Q: What surface does this nanobody cover on its target, a DUF4625 domain-containing protein from Bacteroidales?

The target sequence is: MKQIIYILFMFFAFIACDDTKVGYLEVDEVSYDPNTMIVQKNPDEEEEADRIERKYPWVSSPIQGILGTYPIHYKIAGVHTSDGDVESFYNEVQLRGDSCFEVPFENSIKEGTYYIDVNIYNQGYSLVRDSLFIIVVE

The starting nanobody is: ELQLVESGGGLVQAGGSLTVSCAASGFTFRVYLMHWSRQAPGKERELVATIRSSGRTRYADTVKGRFTISRDNAKNTLYLQMNSLKPEDTAMYYCARTNRGPIYYFYWGQGTQVTVSG

Folding the sequences together gives this model.
Amino acid sequence: MKQIIYILFMFFAFIACDDTKVGYLEVDEVSYDPNTMIVQKNPDEEEEADRIERKYPWVSSPIQGILGTYPIHYKIAGVHTSDGDVESFYNEVQLRGDSCFEVPFENSIKEGTYYIDVNIYNQGYSLVRDSLFIIVVE
Amino acid sequence: ELQLVESGGGLVQAGGSLTVSCAASGFTFRVYLMHWSRQAPGKERELVATIRSSGRTRYADTVKGRFTISRDNAKNTLYLQMNSLKPEDTAMYYCARTNRGPIYYFYWGQGTQVTVSG
């Protein structure tokens, strides 16, 4: 009976150790530049003539300063707003595989300022940066 | 060739006022959304104020009521009037123009340093 207990203990120890050794991920210095994207529901005809003609989405620059073991994935961890509507944001806004936020040209997002938390993760690590990107819908 | 050249930065006492300006060239200034951003040491760049081609403005909450963005389309010049300055306003101030394509990024100037003492 004691030998069976030691074998089971060693088996559980092996399982626990494997998950803690995969790669690395460092996100303390990550950022977007710019970290604020202004989305116009009614774009200015002179400023945004090309966007209006072609119905381009609004696409952020990719995140910068990622250090970690590939593949690295990104998802929205949370959205905060005092003057907008979180549900309307989630219905329209996507985070592309290369960390770019995308908002459709025609969208139903309520006007307001949206502070976005980003989950950055790979096989071994999952980390969240609070308010890493800002979308202003006007 | 696109150029954005900021000037007018300097040392000012808390409660004081300062105007920074940005001379723009190499593009049709009047049709672009322009903005000021700032970066304090050890902090991320912060959007301070925007001004549309129409003249409509928007301000960060941290500067609302104290800062005024304006433009002179005849001189291709962008301005930021800063009043009631605080030590927290100490930063490098950048003029920027938006990109017209689908990807949202900025063309930045070199910046002008504003230092608020006291």

A: It covers several strands, neighbouring loops and a little helix, a surface with both hydrophobic and charged side chains. All structures and binding outcomes here are computed, not measured. Numbering runs sequentially along each chain and follows no antibody scheme.

The binder's CDR3 loop lies against target P34, M37, I38 and Y56 and pairs with the backbone of target V59. CDR1 touches target E46, while CDR2 meets target Q40, E47 and E138. The framework adds salt bridges to target D33 and R129. Each design is compared with the template, meaning the best sequence so far.

Q: What does R52K do in the binder's CDR2?

A: This design is predicted to bind more weakly than the starting template. R52 hydrogen-bonds to target Q40 and forms salt bridges with target E47 and E138. The lysine version has no reliably modelled position on the target, so its contacts are unknown. Lysine keeps the charge, but may not replace arginine's broad guanidinium group, which can engage several partners at once.

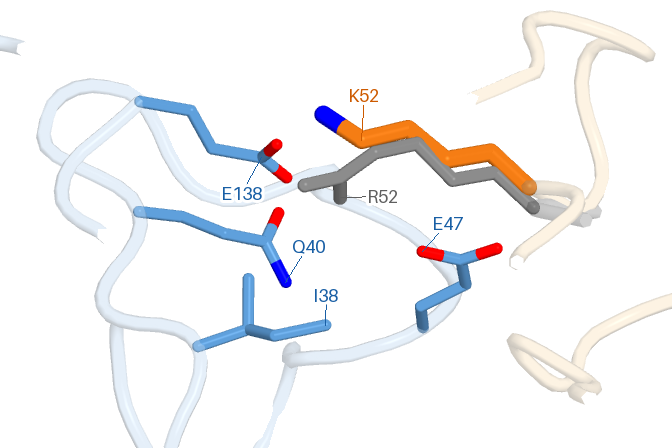
Binder mutation R52K, with the old side chain in gray, the new one in orange and target I38, Q40, E47 and E138 in blue. Only one of the repeated predictions is pictured each time, with dashes for its possible hydrogen bonds; some don't hold up in repeat predictions, and the text doesn't count them.

Q: And R30K, in CDR1?

A: Predicted binding is about the same, so the template stays. Binder R30 only grazes target E46, and lysine makes no lasting contact, which suggests there is little to lose here.

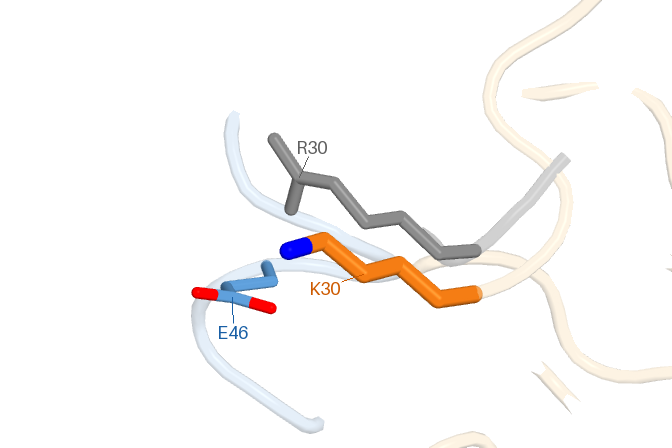
Binder mutation R30K beside target E46.

Q: How does Y104F in CDR3 fare?

A: It is predicted to bind about as tightly as the template and is not kept. Phenylalanine preserves the packing against target P34, M37 and I38 and the backbone pairing with V59, but loses tyrosine's hydrogen bonds to target I38 and S61. Elsewhere, salt bridges to target D33 and E138 disappear, while binder L33 gains contacts with target I38 and E47, and binder R52 with target N42. These shifts may offset one another.

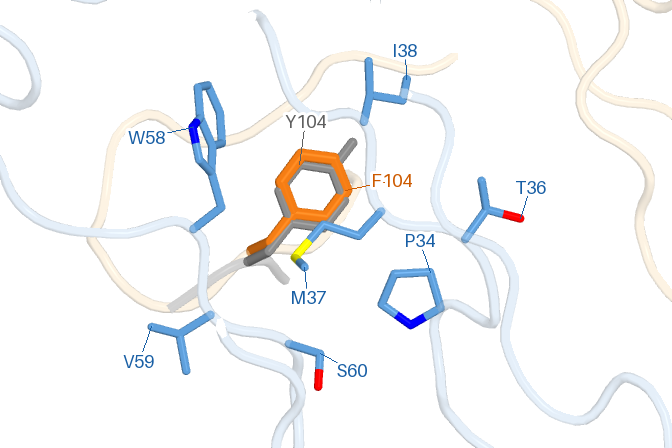
Binder mutation Y104F among target P34, M37, I38 and V59.

Q: What about V31T in CDR1?

A: The design is predicted to bind more tightly and becomes the template. Valine and threonine both rest against target E46, and binder L47, in the framework, gains packing against target I38. Threonine is similar in shape but more polar, which might suit an acidic neighbour. It forms no new hydrogen bond, however, so the cause is uncertain.

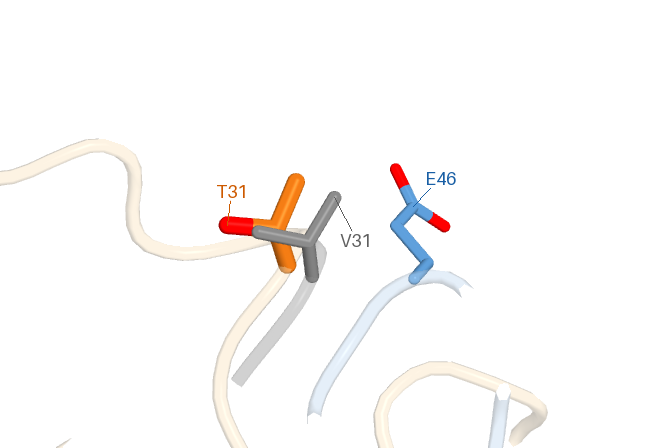
Binder mutation V31T next to target E46.

Q: With T31 in place, what does R52K do?

A: It is again predicted to bind more weakly, so arginine stays. Lysine retains the hydrogen bond to target Q40 and the salt bridge with target E138, but loses arginine's packing against target Q40 and E47. Charge alone seems insufficient, and the flat end of arginine probably contributes useful contact.

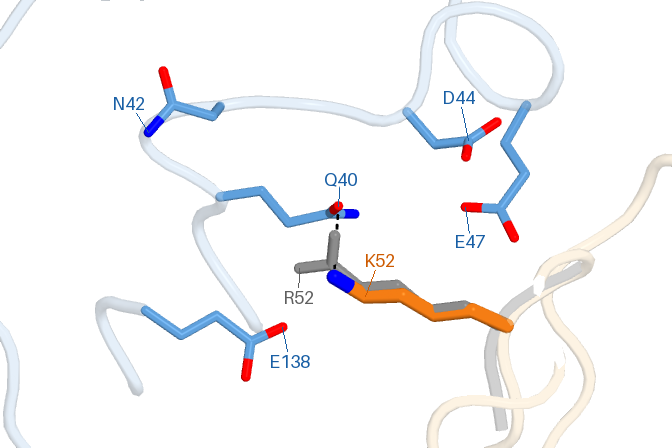
Binder mutation R52K with target Q40, N42, D44, E47 and E138.

Q: What happens with L33A in CDR1?

A: This one is predicted to bind far more tightly, and the template now carries V31T and L33A. Leucine only brushes target Q40 and E47, and alanine only brushes E47. The larger changes are elsewhere: binder R52 gains a salt bridge with target E47 while losing its hydrogen bond to Q40, and binder W108 settles against target P34. A plausible reading is that leucine crowds this polar patch, and trimming it lets other residues fit better.

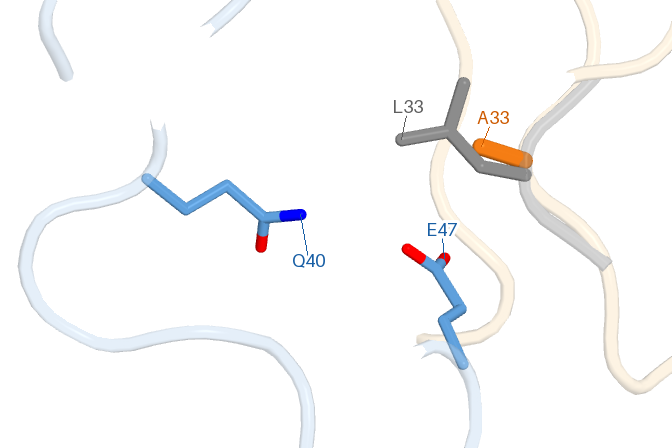
Binder mutation L33A near target Q40 and E47.

Q: What is the effect of T31A?

A: Predicted binding is essentially unchanged, and T31 stays. Alanine lies against target E46 as threonine does, although binder R100 loses its hydrogen bond to the backbone of target E47. In this template, the threonine hydroxyl appears dispensable.

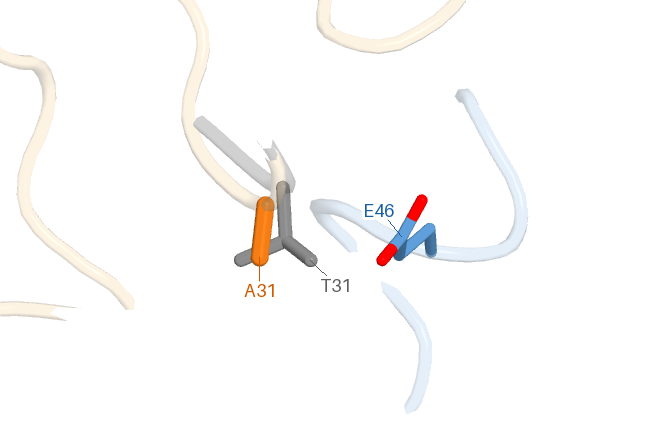
Binder mutation T31A beside target E46.

Q: And S54R, in CDR2?

A: It is predicted to bind much like the template, which keeps serine. Serine hardly reaches target D44, whereas arginine lies against it and forms a salt bridge. Binder R52 regains its hydrogen bond to target Q40, and the framework picks up target S31 but loses contacts with target N35 and I38. Those losses, or the cost of drawing charged groups out of water, may cancel the benefit.

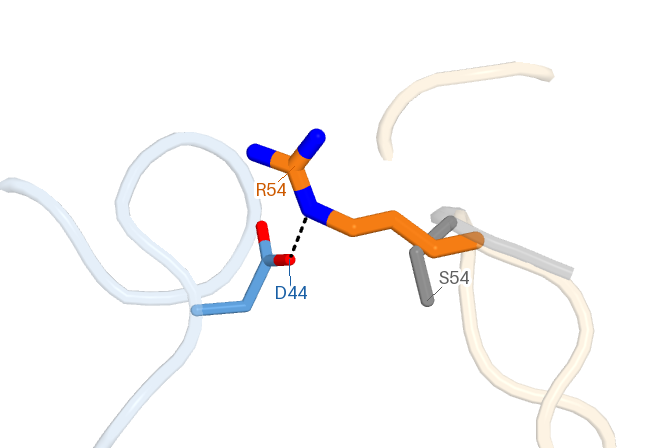
Binder mutation S54R with target D44.

Q: How does A33H compare?

A: The histidine design is predicted to bind far more weakly, so alanine stays. Where alanine just skims target E47, histidine hydrogen-bonds to target Q40 and E47 and presses against D44 and E47. Meanwhile, binder R52 loses its salt bridge with target E47, and binder S53 loses its hydrogen bonds to the same residue. The ring seems to make its contacts at the expense of more valuable ones from CDR2.

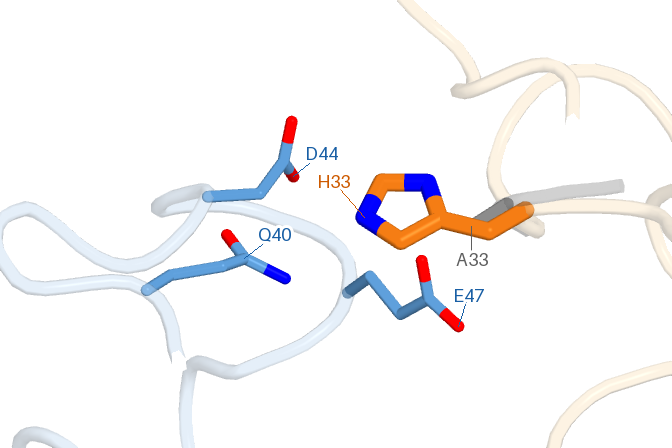
Binder mutation A33H among target Q40, D44 and E47.

Q: What does P102M do in CDR3?

A: It makes no appreciable difference to predicted binding, and proline is retained. Both residues contact target Y56 and pair with the backbone of target V59. The longer methionine also lies against target P57 and V59, but that extra contact may only repay the loss of proline's rigidity.

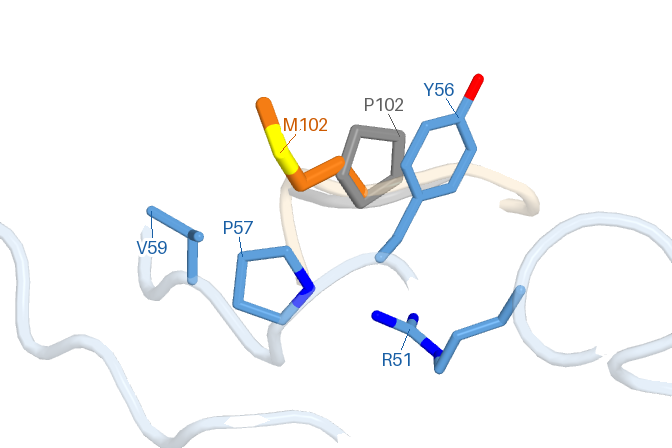
Binder mutation P102M with target R51, Y56, P57 and V59.

Q: What about Y104F on the present template?

A: Once more, predicted binding is about level, and tyrosine stays. Phenylalanine keeps the packing against target P34, M37 and W58 and the backbone pairing with V59. It loses the hydrogen bonds to target I38 and S61 but adds packing against I38. Both comparisons suggest that the aromatic ring matters more than its hydroxyl.

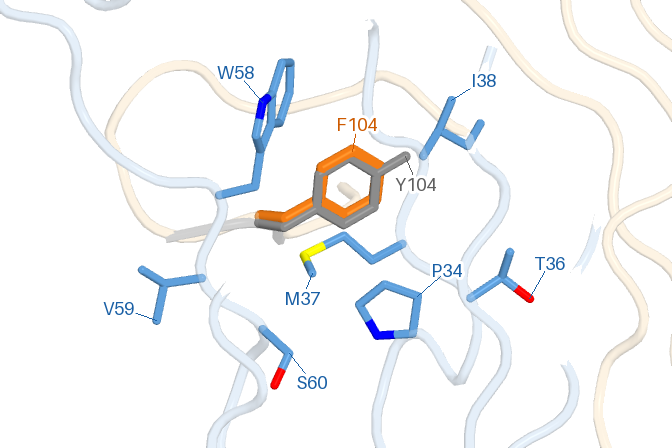
Binder mutation Y104F among target P34, M37, I38, W58 and V59.

Q: How does S54N turn out?

A: Asparagine is predicted to bind about as tightly as serine and is not adopted. Serine's faint contact with target D44 becomes a faint contact with D44 and E47, and binder R52 gains a hydrogen bond to target Q40. Position 54 appears to be a tolerant spot at the rim of the interface.

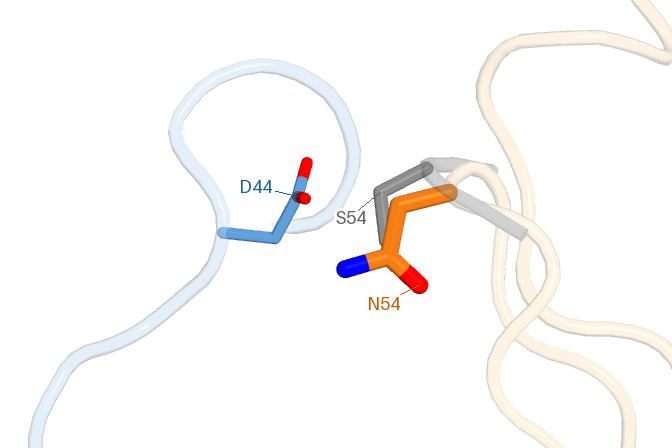
Binder mutation S54N near target D44.

Q: And A33P?

A: Binding is predicted to hold steady, so the template keeps alanine. Proline makes fuller contact with target E47. Elsewhere, the binder gains contacts with target S31, Q40 and E138 and loses some with target N35 and I38. Unlike histidine, proline leaves the bonds from CDR2 to target E47 intact, which fits the idea that this position needs a compact residue.

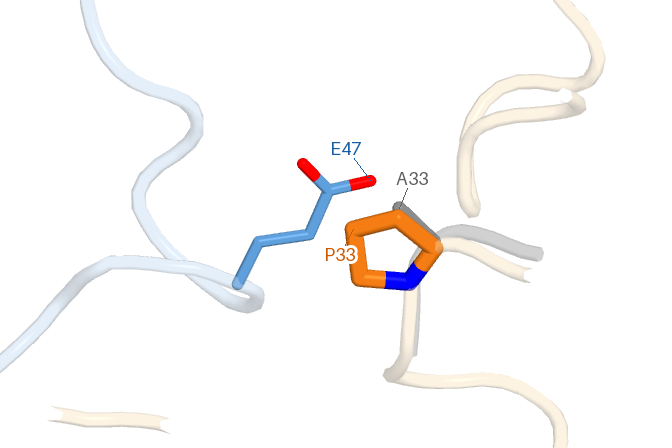
Binder mutation A33P beside target E47.

Q: What happens with Y105Q in CDR3?

A: The design is predicted to bind more tightly, and Y105Q joins V31T and L33A in the template. Tyrosine lightly touches target D33, P34 and S61, and glutamine lightly touches P34 and S61. Binder P102 also loses its backbone hydrogen bond with target V59. These contacts do not explain the gain.

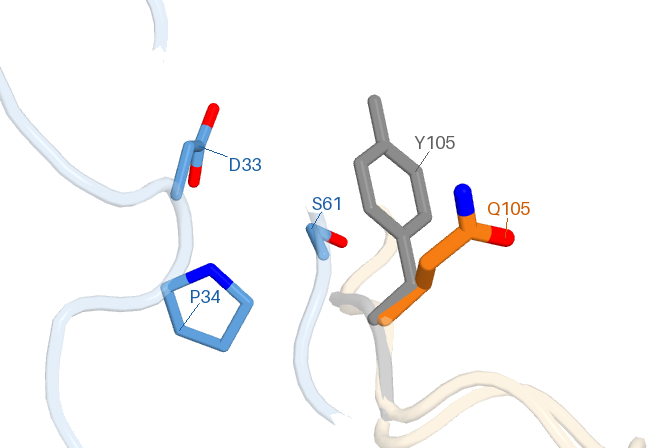
Binder mutation Y105Q with target D33, P34 and S61.

Q: What does S53Y do in CDR2?

A: It is predicted to bind neither more tightly nor more weakly, and serine stays. The serine side chain hydrogen-bonds to target D44 and E47. Tyrosine instead spreads across target D44, E46 and E47, keeping the backbone hydrogen bond to E47, while binder R30 and R100 lose their bonds to target E46. Broader packing may compensate for the lost polar contacts.

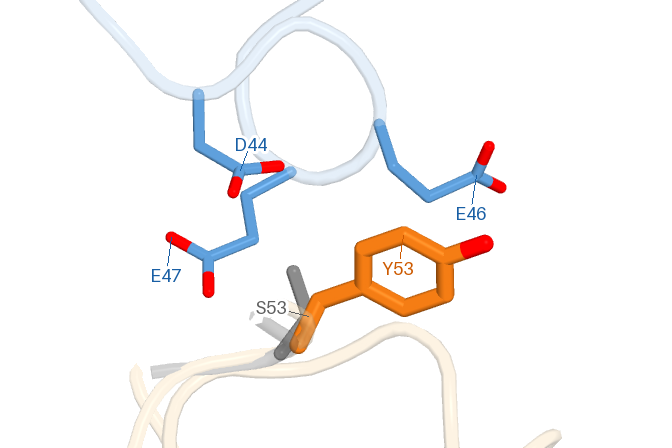
Binder mutation S53Y among target D44, E46 and E47.

Q: And T31Y?

A: Predicted binding is about the same, leaving the template as it is. Tyrosine rests against target E46 just as threonine does, and its larger ring finds no additional partner. Since alanine is also tolerated, size does not seem decisive here.

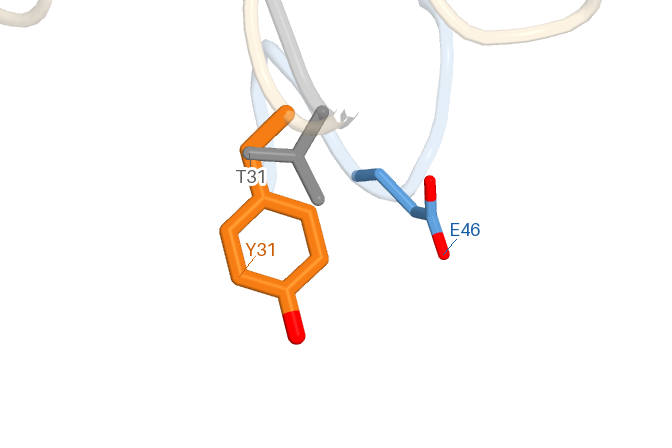
Binder mutation T31Y next to target E46.

Q: Which design ranks best overall?

A: The one carrying V31T, L33A and Y105Q. It is predicted to bind far more tightly than the starting nanobody, and its interface is modelled with confidence.

Its sequence is: ELQLVESGGGLVQAGGSLTVSCAASGFTFRTYAMHWSRQAPGKERELVATIRSSGRTRYADTVKGRFTISRDNAKNTLYLQMNSLKPEDTAMYYCARTNRGPIYQFYWGQGTQVTVSG

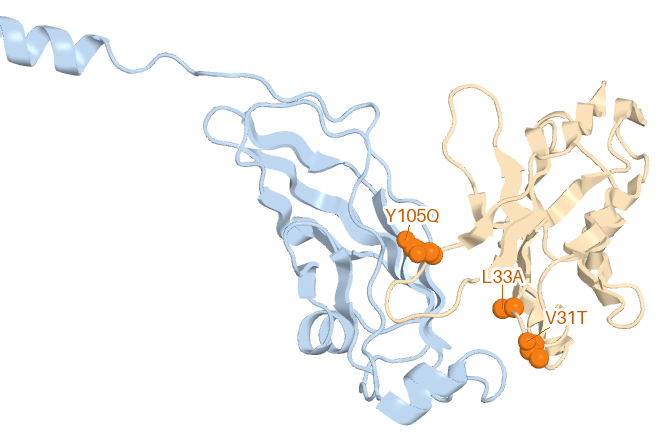
The whole final complex, with the target in pale blue, the binder in pale orange and the side chains that differ from the start as orange spheres.

Q: What does this target want from a binder?

A: The predictions favor arginine at binder position 52, facing target Q40, E47 and E138, together with a compact residue, alanine or proline, at binder position 33. At binder position 104, either tyrosine or phenylalanine covers the hydrophobic patch around target P34, M37 and W58 while the backbone pairs with target V59. Binder L47, T50, F106 and W108 add packing along target P34 to I38, though no mutation tests them.

The predictions also favor threonine over valine at binder position 31, where alanine and tyrosine do about as well as threonine, and glutamine over tyrosine at 105, in both cases without a clear structural reason. Binder positions 30, 53, 54 and 102 accept the substitutions tried without benefit.

The choices to avoid in the binder are lysine at 52 and bulky residues such as leucine or histidine at 33. Extra contacts alone do not ensure tighter predicted binding, especially when they disturb the hold of CDR2 on target E47.